# Nanobody edits against a bacterial corrinoid adenosyltransferase

Target, a bacterial corrinoid adenosyltransferase: MSIYTRGGDRGRTRLVGGVRDKDDIRIEAYGTLDEANAFVGDAISRLDPIRDRDLAAHLLEIQQELFDCGADLAALPGKRPYKVHAEMTDRLEPLIDSYLAEALPVQRFIIPGGHPAAAALHVCRVLVRRAERRVVTLSHREEINPEVLRYLNRLSDFFFAAARAINARTGTGDIEYVRSPIVFRNSGGHNPSNPKLNPPDDPGGNA

Starting nanobody, numbered sequentially along the chain: QVQLVESGGGLVQPGRSLRLSCAASGYIVSIGVEAWYRQAPGKQRELVASIIVGDRAGYADSVKGRFTISRDNGKNTVYLQMNSLKPEDTAVYYCNVPHERYWGQGTQVTVSS

Co-folded model of the target and the binder:
Amino acid sequence: MSIYTRGGDRGRTRLVGGVRDKDDIRIEAYGTLDEANAFVGDAISRLDPIRDRDLAAHLLEIQQELFDCGADLAALPGKRPYKVHAEMTDRLEPLIDSYLAEALPVQRFIIPGGHPAAAALHVCRVLVRRAERRVVTLSHREEINPEVLRYLNRLSDFFFAAARAINARTGTGDIEYVRSPIVFRNSGGHNPSNPKLNPPDDPGGNA
Amino acid sequence: QVQLVESGGGLVQPGRSLRLSCAASGYIVSIGVEAWYRQAPGKQRELVASIIVGDRAGYADSVKGRFTISRDNGKNTVYLQMNSLKPEDTAVYYCNVPHERYWGQGTQVTVSS
Repeated sequence: MSIYTRGGDRGRTRLVGGVRDKDDIRIEAYGTLDEANAFVGDAISRLDPIRDRDLAAHLLEIQQELFDCGADLAALPGKRPYKVHAEMTDRLEPLIDSYLAEALPVQRFIIPGGHPAAAALHVCRVLVRRAERRVVTLSHREEINPEVLRYLNRLSDFFFAAARAINARTGTGDIEYVRSPIVFRNSGGHNPSNPKLNPPDDPGGNA
Repeated sequence: QVQLVESGGGLVQPGRSLRLSCAASGYIVSIGVEAWYRQAPGKQRELVASIIVGDRAGYADSVKGRFTISRDNGKNTVYLQMNSLKPEDTAVYYCNVPHERYWGQGTQVTVSS
């Protein structure tokens, strides 16, 4: 069988429970997850097999879980049991804490970048945040698995923490945004340089 | 349940080679990450070799250039080819999957004249 089909050539695609236009907001949401997942693969390709083997294992599992998220978003409501459950999010929380602890505290927002793997993880972070926004929009119109939203929200924190850890492990370090107000959060709180829906340069950018 | 079984150890003379195998069963252990560790008597377990996605491998400095980690996904098996063995390579060798924190029972390698 060829790796291509022609079923999508006219701007339509197949979902569990039916066919929808490719610009459908449900399809946009899971398409953004597909993009994020491809970049998780890119981030893995930049890891060191000794230094980063723990993160490589976690990122591969996350790629499986992103497929589960996509499957739950692509399924029309009521067609099958959801795949994404609370424990998938709960497991990320201690990992986030551990990875953030590898990096020195910062007082300001950081500029995404550094080592190539860290830069790739920051791309994953912003793509998953975009996917989350698409899922929020969908949730206003259709029933969705709310654990997908919770997972995507926490996953962005995981990518942030992992990027911080890579920059620490490599000695690259993080570059602070020099015009940021001074903010400080310790490992038990939300890191100020991963803002949730707030602009980085003025009030409200901290959690 | 992940199970890891190492084999291929033995007694060899310095300068010779051995190939260790780690057969995995149960939950899939390698969607891209496996490692070999070793533990000499009275010492802490140390990482020897790691392999990740794309068969990208890394090695401890003490074995770099002499040891090669590889895998055969069709056989669900990880290998450690150990060339130019030295007495300081004497240890129990373990394979490991970090996500599940599973360890095999180990296989003894003794390098002695």

Every structure and effect on binding described here is a computed estimate, presumably reasonable but not measured.

## Gly58Arg

With Gly58Arg installed, the nanobody is predicted to be a far inferior binder. Gly58, in CDR2, only grazes target Pro49 and Ile50, and the mutant cannot be placed reliably on the target. A long, charged side chain may crowd this target loop, or CDR2 may need the backbone freedom of glycine. The starting design stays.

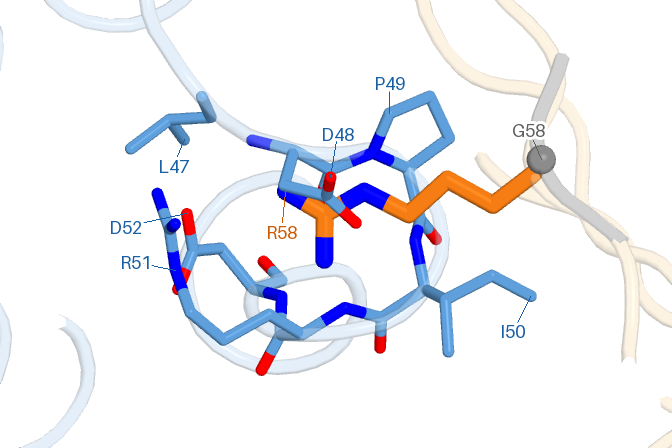
Gly58Arg laid onto the earlier pose, with the old residue in gray, the new one in orange and target residues Leu47 to Asp52 in blue. Here and below, any dashes link polar atoms that lie close in one sampled model; only those that persist from model to model count as bonds in the text.

## Gly58Asn

As a variant of the starting design, Gly58Asn is a much weaker predicted binder. Again no trustworthy pose emerges. Asparagine is neutral and fairly small, so arginine's length and charge are unlikely to be the whole problem beside target Pro49 and Ile50. Gly58 is kept.

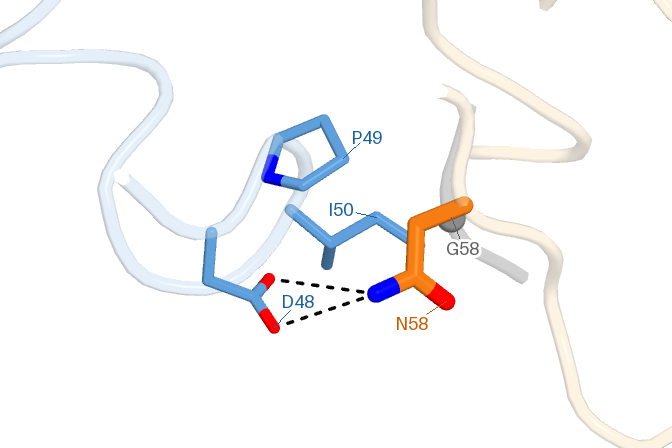
Gly58Asn beside target Asp48, Pro49 and Ile50.

## Arg56Phe

Predicted engagement of the target wanes with Arg56Phe. In CDR2, Arg56 hydrogen-bonds to the backbone of target Ser45 and Leu47, where a helix gives way to a loop. Phenylalanine cannot donate these bonds and instead rests on target Pro49, as binder Ser50 now does too. Binder Ile52, Val53 and His99 lose their packing on target Ala56, Ile44 and Glu61, respectively. Helix ends like this expose carbonyl oxygens, which probably suit arginine better than a nonpolar ring. The edit is dropped.

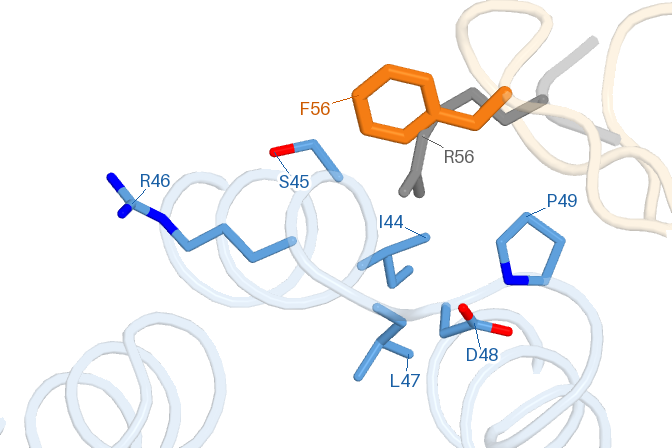
Arg56Phe with target residues Ile44 to Pro49.

## Val53Pro

Following Val53Pro, the nanobody is predicted to bind more strongly. Proline covers the same hydrophobic pair as valine, target Ile44 and Leu60, while binder His99 gains packing against target Ala57. Since the local partners are unchanged, the benefit may come from the proline ring holding CDR2 in a suitable shape. This mutant becomes the best design so far.

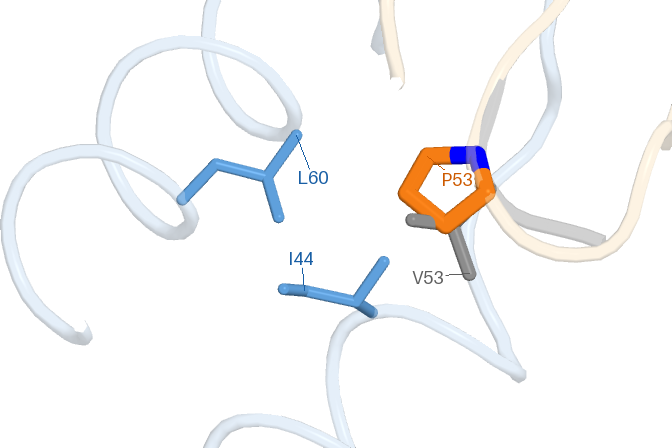
Val53Pro against target Ile44 and Leu60.

## Tyr59Trp

Computed binding after Tyr59Trp is worse than that of the best design so far. Either ring at this CDR2 position only brushes target Ile50, so the contacts do not explain the loss. Tyr59 stays.

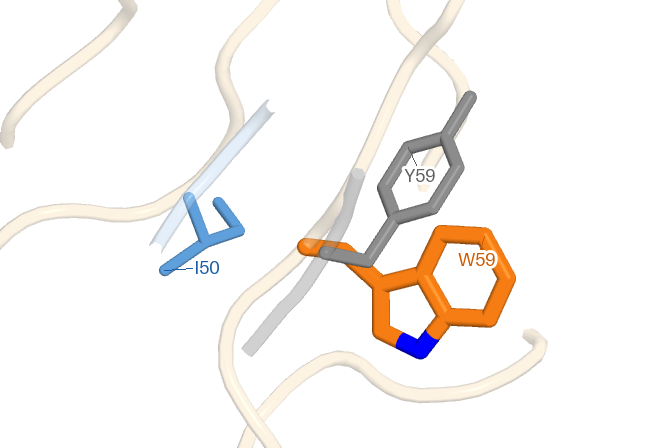
Tyr59Trp near target Ile50.

## Ile52Leu

Ile52Leu against the best design so far is a tie in predicted binding. Leucine keeps the CDR2 packing on target Pro49 and Ala56 but gives up target Leu47. Nearby, binder Arg56 gains packing on target Ser45, and binder Pro53 loses it on target Ile44. This nonpolar patch seems to accept either isomer after small adjustments. The edit is not carried forward.

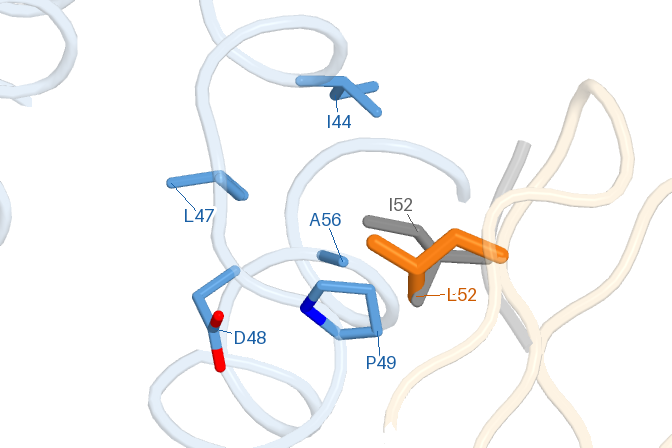
Ile52Leu among target Ile44, Leu47, Pro49 and Ala56.

## Gly58Phe

With Gly58Phe in place, the nanobody is expected to be a far poorer binder. Glycine's light touch on target Pro49 and Ile50 gives way to an uncertain placement of the whole binder. Charged, polar and aromatic replacements fare alike, which suggests a need for glycine's small size or flexibility. The edit is discarded.

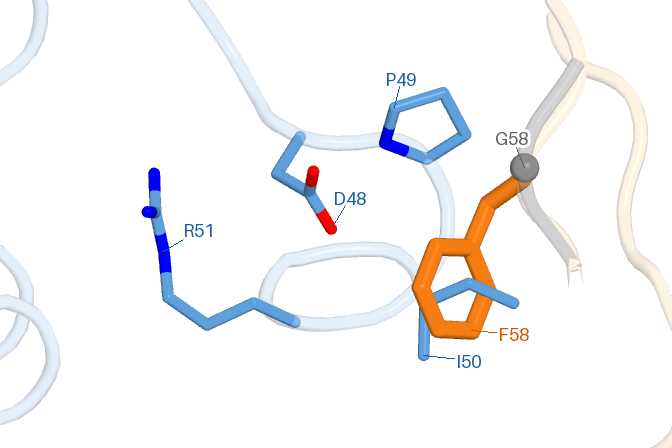
Gly58Phe laid onto the earlier pose, beside target Asp48, Pro49, Ile50 and Arg51.

## Glu34Lys + Arg56Tyr

The Glu34Lys + Arg56Tyr mutant is modelled as a much weaker binder than the best design so far. Before the edits, Glu34 in CDR1 lies at the fringe of target Arg53, and binder Arg56 bonds to the backbone of target Ser45 and Leu47. Afterwards there is no dependable pose to inspect. Lysine may repel the target arginine, and tyrosine may fail to replace the backbone bonds, but the two effects cannot be separated. Neither edit is kept.

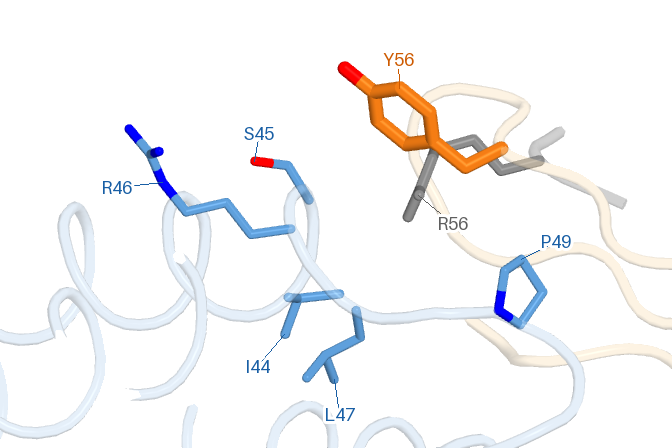
The Arg56Tyr edit with target Ile44, Ser45, Arg46, Leu47 and Pro49.

## Ser50Gly + Gly58Asn

Modelled engagement falls sharply with Ser50Gly + Gly58Asn. Binder Ser50 normally hydrogen-bonds to the backbone of target Pro49, whereas glycine only skims that loop. Binder Asn58 now bonds to target Asp48 and lies against it and the neighboring Pro49 and Ile50, while binder Ile52 loses its packing on target Ala56.

Unlike Gly58Asn alone, this mutant has a definite pose, perhaps because removing the serine makes room. The new contacts apparently do not repay what is lost, and both edits are dropped.

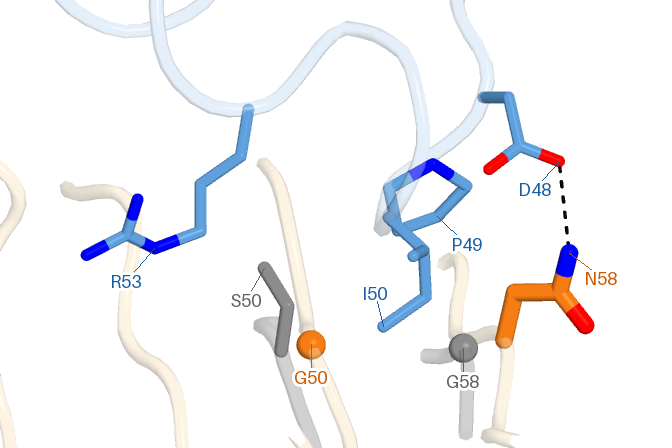
Ser50Gly + Gly58Asn with target Asp48, Pro49, Ile50 and Arg53.

## Ser50Asp

Following Ser50Asp, the nanobody is predicted to bind far more weakly. The mutant has no well-defined pose. Although target Arg53 offers a positive charge nearby, a charged aspartate cannot donate a hydrogen bond to the backbone of target Pro49 as serine can, and it may be costly to bury there. Ser50 stays.

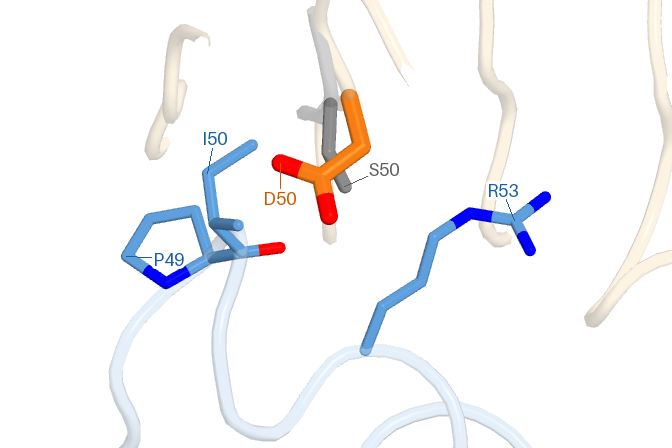
Ser50Asp laid onto the earlier pose, near target Pro49, Ile50 and Arg53.

## Ile31Leu + His99Asp

Predicted binding after Ile31Leu + His99Asp is better than that of the best design so far. In CDR3, His99 lies against target Ala57 and His58, whereas Asp99 packs against target Arg53 and Asp54 and forms a salt bridge with that arginine. Target Arg53 also gains a hydrogen bond to the backbone of binder Pro98 and loses one to binder Tyr37. Binder Ser50 adds packing on target Pro49.

In CDR1, Leu31 just reaches target Leu60, where isoleucine has no stable contact. The rearrangement around target Arg53 is a plausible source of the gain, but neither edit is tested alone. Both join Val53Pro in the best design so far.

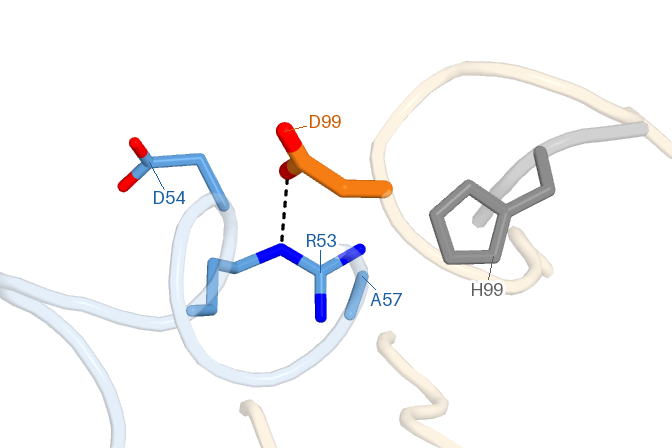
The His99Asp edit, with the old binder laid onto the new pose, beside target Arg53, Asp54 and Ala57.

## Ser30Arg + Pro98Gly

Ser30Arg + Pro98Gly comes out level with the best design so far in computed binding. Binder position 30 makes no lasting contact with either side chain. In CDR3, Gly98 gives up proline's packing on target Ala57 but keeps the backbone hydrogen bond to target Arg53. Binder Asp99 loses its salt bridge and its packing on target Arg53 and Asp54, so the tie cautions against treating that bridge as essential. The edits are not adopted.

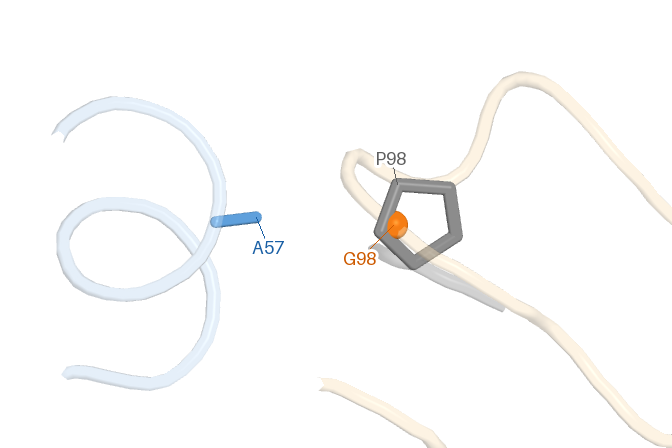
The Pro98Gly edit beside target Ala57.

## Glu34Asp

With Glu34Asp installed, the nanobody is expected to be an inferior binder. Both acids make only marginal contact with target Arg53, but that arginine's other partners change. It gains hydrogen bonds to binder Tyr37 and the Asn96 backbone, and loses its bond to the Pro98 backbone and its packing with Asp99. Binder Arg56 also loses a bond to the backbone of target Ile44. Shortening the side chain probably acts indirectly, by shifting neighboring parts of the binder. Glu34 stays.

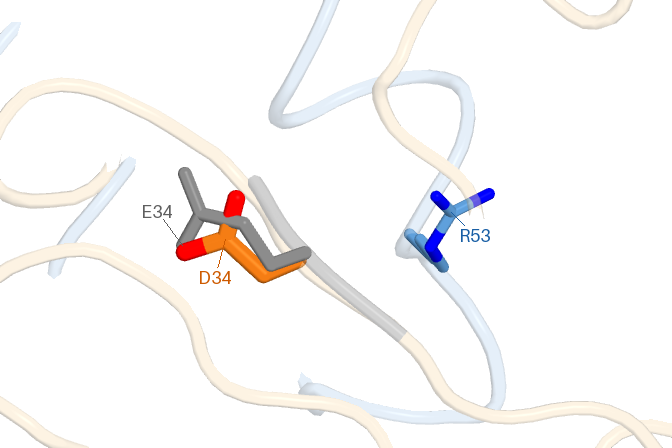
Glu34Asp near target Arg53.

## Glu100Lys + Arg101Gln

As a variant of the best design so far, Glu100Lys + Arg101Gln is a weaker predicted binder. In CDR3, Lys100 trades glutamate's faint contact with target Arg53 for a salt bridge to target Glu61, and Gln101 loses arginine's slight touch on that same glutamate. Binder Asp99 now sits near the like charge of target Glu61 and no longer packs against target Arg53. The binder's Pro98 backbone bond and Ser50 packing also go, while its Tyr37 bond returns. The new salt bridge seems to cost more in CDR3 placement than it earns. Neither edit is kept.

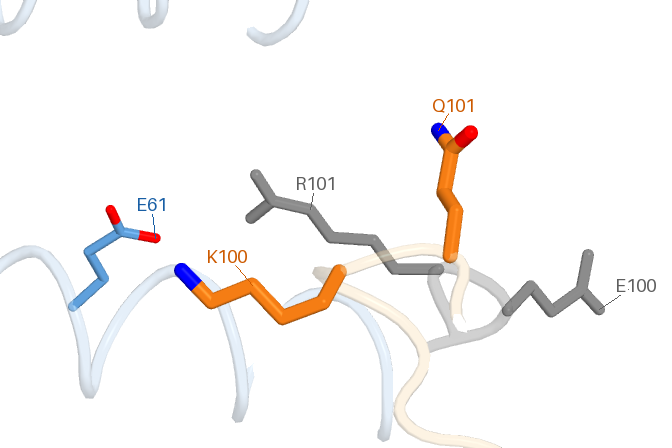
Glu100Lys + Arg101Gln near target Glu61, with the old binder laid onto the new pose.

## Gly32Ile

Computed engagement of the target declines with Gly32Ile. Isoleucine in CDR1 settles against target Leu60, which glycine hardly reaches. However, binder Leu47 and Ser50 lose their packing on target Arg53 and Pro49, respectively. That arginine also exchanges its bond to the binder's Pro98 backbone for bonds to Tyr37 and the Asn96 backbone. The added bulk may nudge the rest of the interface out of position. The edit is dropped.

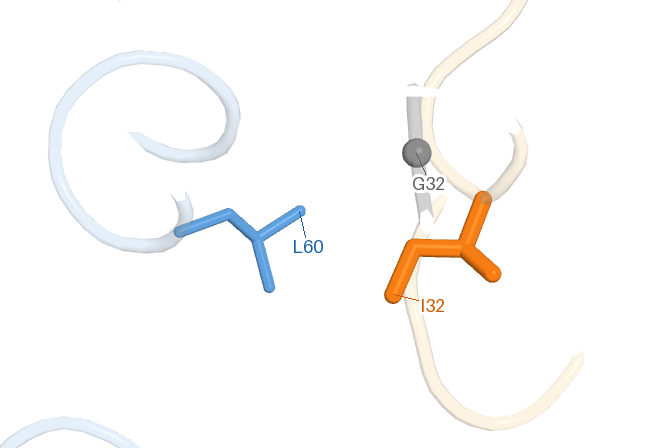
Gly32Ile beside target Leu60.

## Ser30Arg + Glu34Asp

Following Ser30Arg + Glu34Asp, the nanobody is predicted to bind more weakly. Binder Arg30, like serine, finds no consistent partner, and Asp34, like glutamate, only grazes target Arg53. That arginine regains its bond to binder Tyr37 but loses the Pro98 backbone bond, along with its packing and salt bridge with Asp99. The result resembles Glu34Asp alone, making that edit the likelier cause. Both edits are discarded.

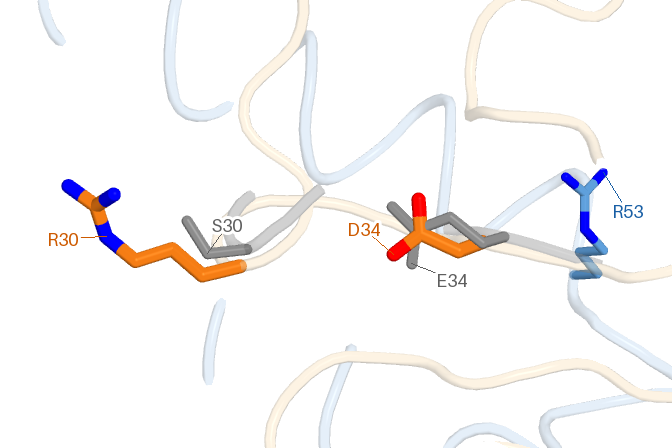
Ser30Arg + Glu34Asp with target Arg53.

## Ile31Leu + Val53Pro + His99Asp

The best design overall carries Ile31Leu + Val53Pro + His99Asp. It is predicted to bind far better than the starting nanobody, and its interface is modelled with confidence.

Its sequence is: QVQLVESGGGLVQPGRSLRLSCAASGYIVSLGVEAWYRQAPGKQRELVASIIPGDRAGYADSVKGRFTISRDNGKNTVYLQMNSLKPEDTAVYYCNVPDERYWGQGTQVTVSS

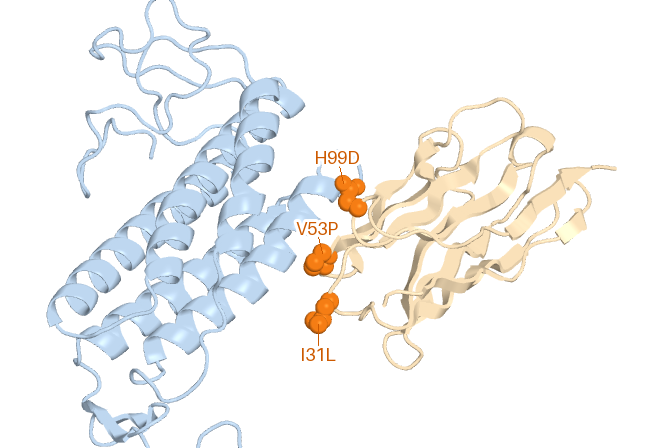
The whole complex, with the target in pale blue, the binder in pale orange and the side chains from Ile31Leu + Val53Pro + His99Asp as orange spheres.

## What this target wants from a binder

The predictions favor a binder that surrounds target Arg53, with nonpolar packing from binder Val33 and Leu47, hydrogen bonds from Ser50, Asn96 and the backbone at position 98, and an acid at position 99. The backbone bond tracks the outcomes more closely than the salt bridge does. Once it is present, every mutant that trades it for the binder Tyr37 bond fares worse, though this may be a symptom of a shifted pose.

In CDR2, they favor a small hydrogen-bond donor at position 50 for the backbone of target Pro49, and isoleucine or leucine at 52 against target Pro49 and Ala56. Proline suits binder position 53, over target Ile44 and Leu60. Arginine suits 56, where it reaches the backbone of target Ile44, Ser45 and Leu47, and position 58 is best left as glycine.

On the binder, the predictions argue most strongly against a side chain at 58 or aspartate at 50. They also disfavor an aromatic ring at 56, tryptophan at 59, bulk at 32 and replacement of Glu34. New contacts with target Asp48, Leu60 or Glu61 bring no predicted gain in the mutants that give up the existing hydrogen bonds to target Pro49 or Arg53.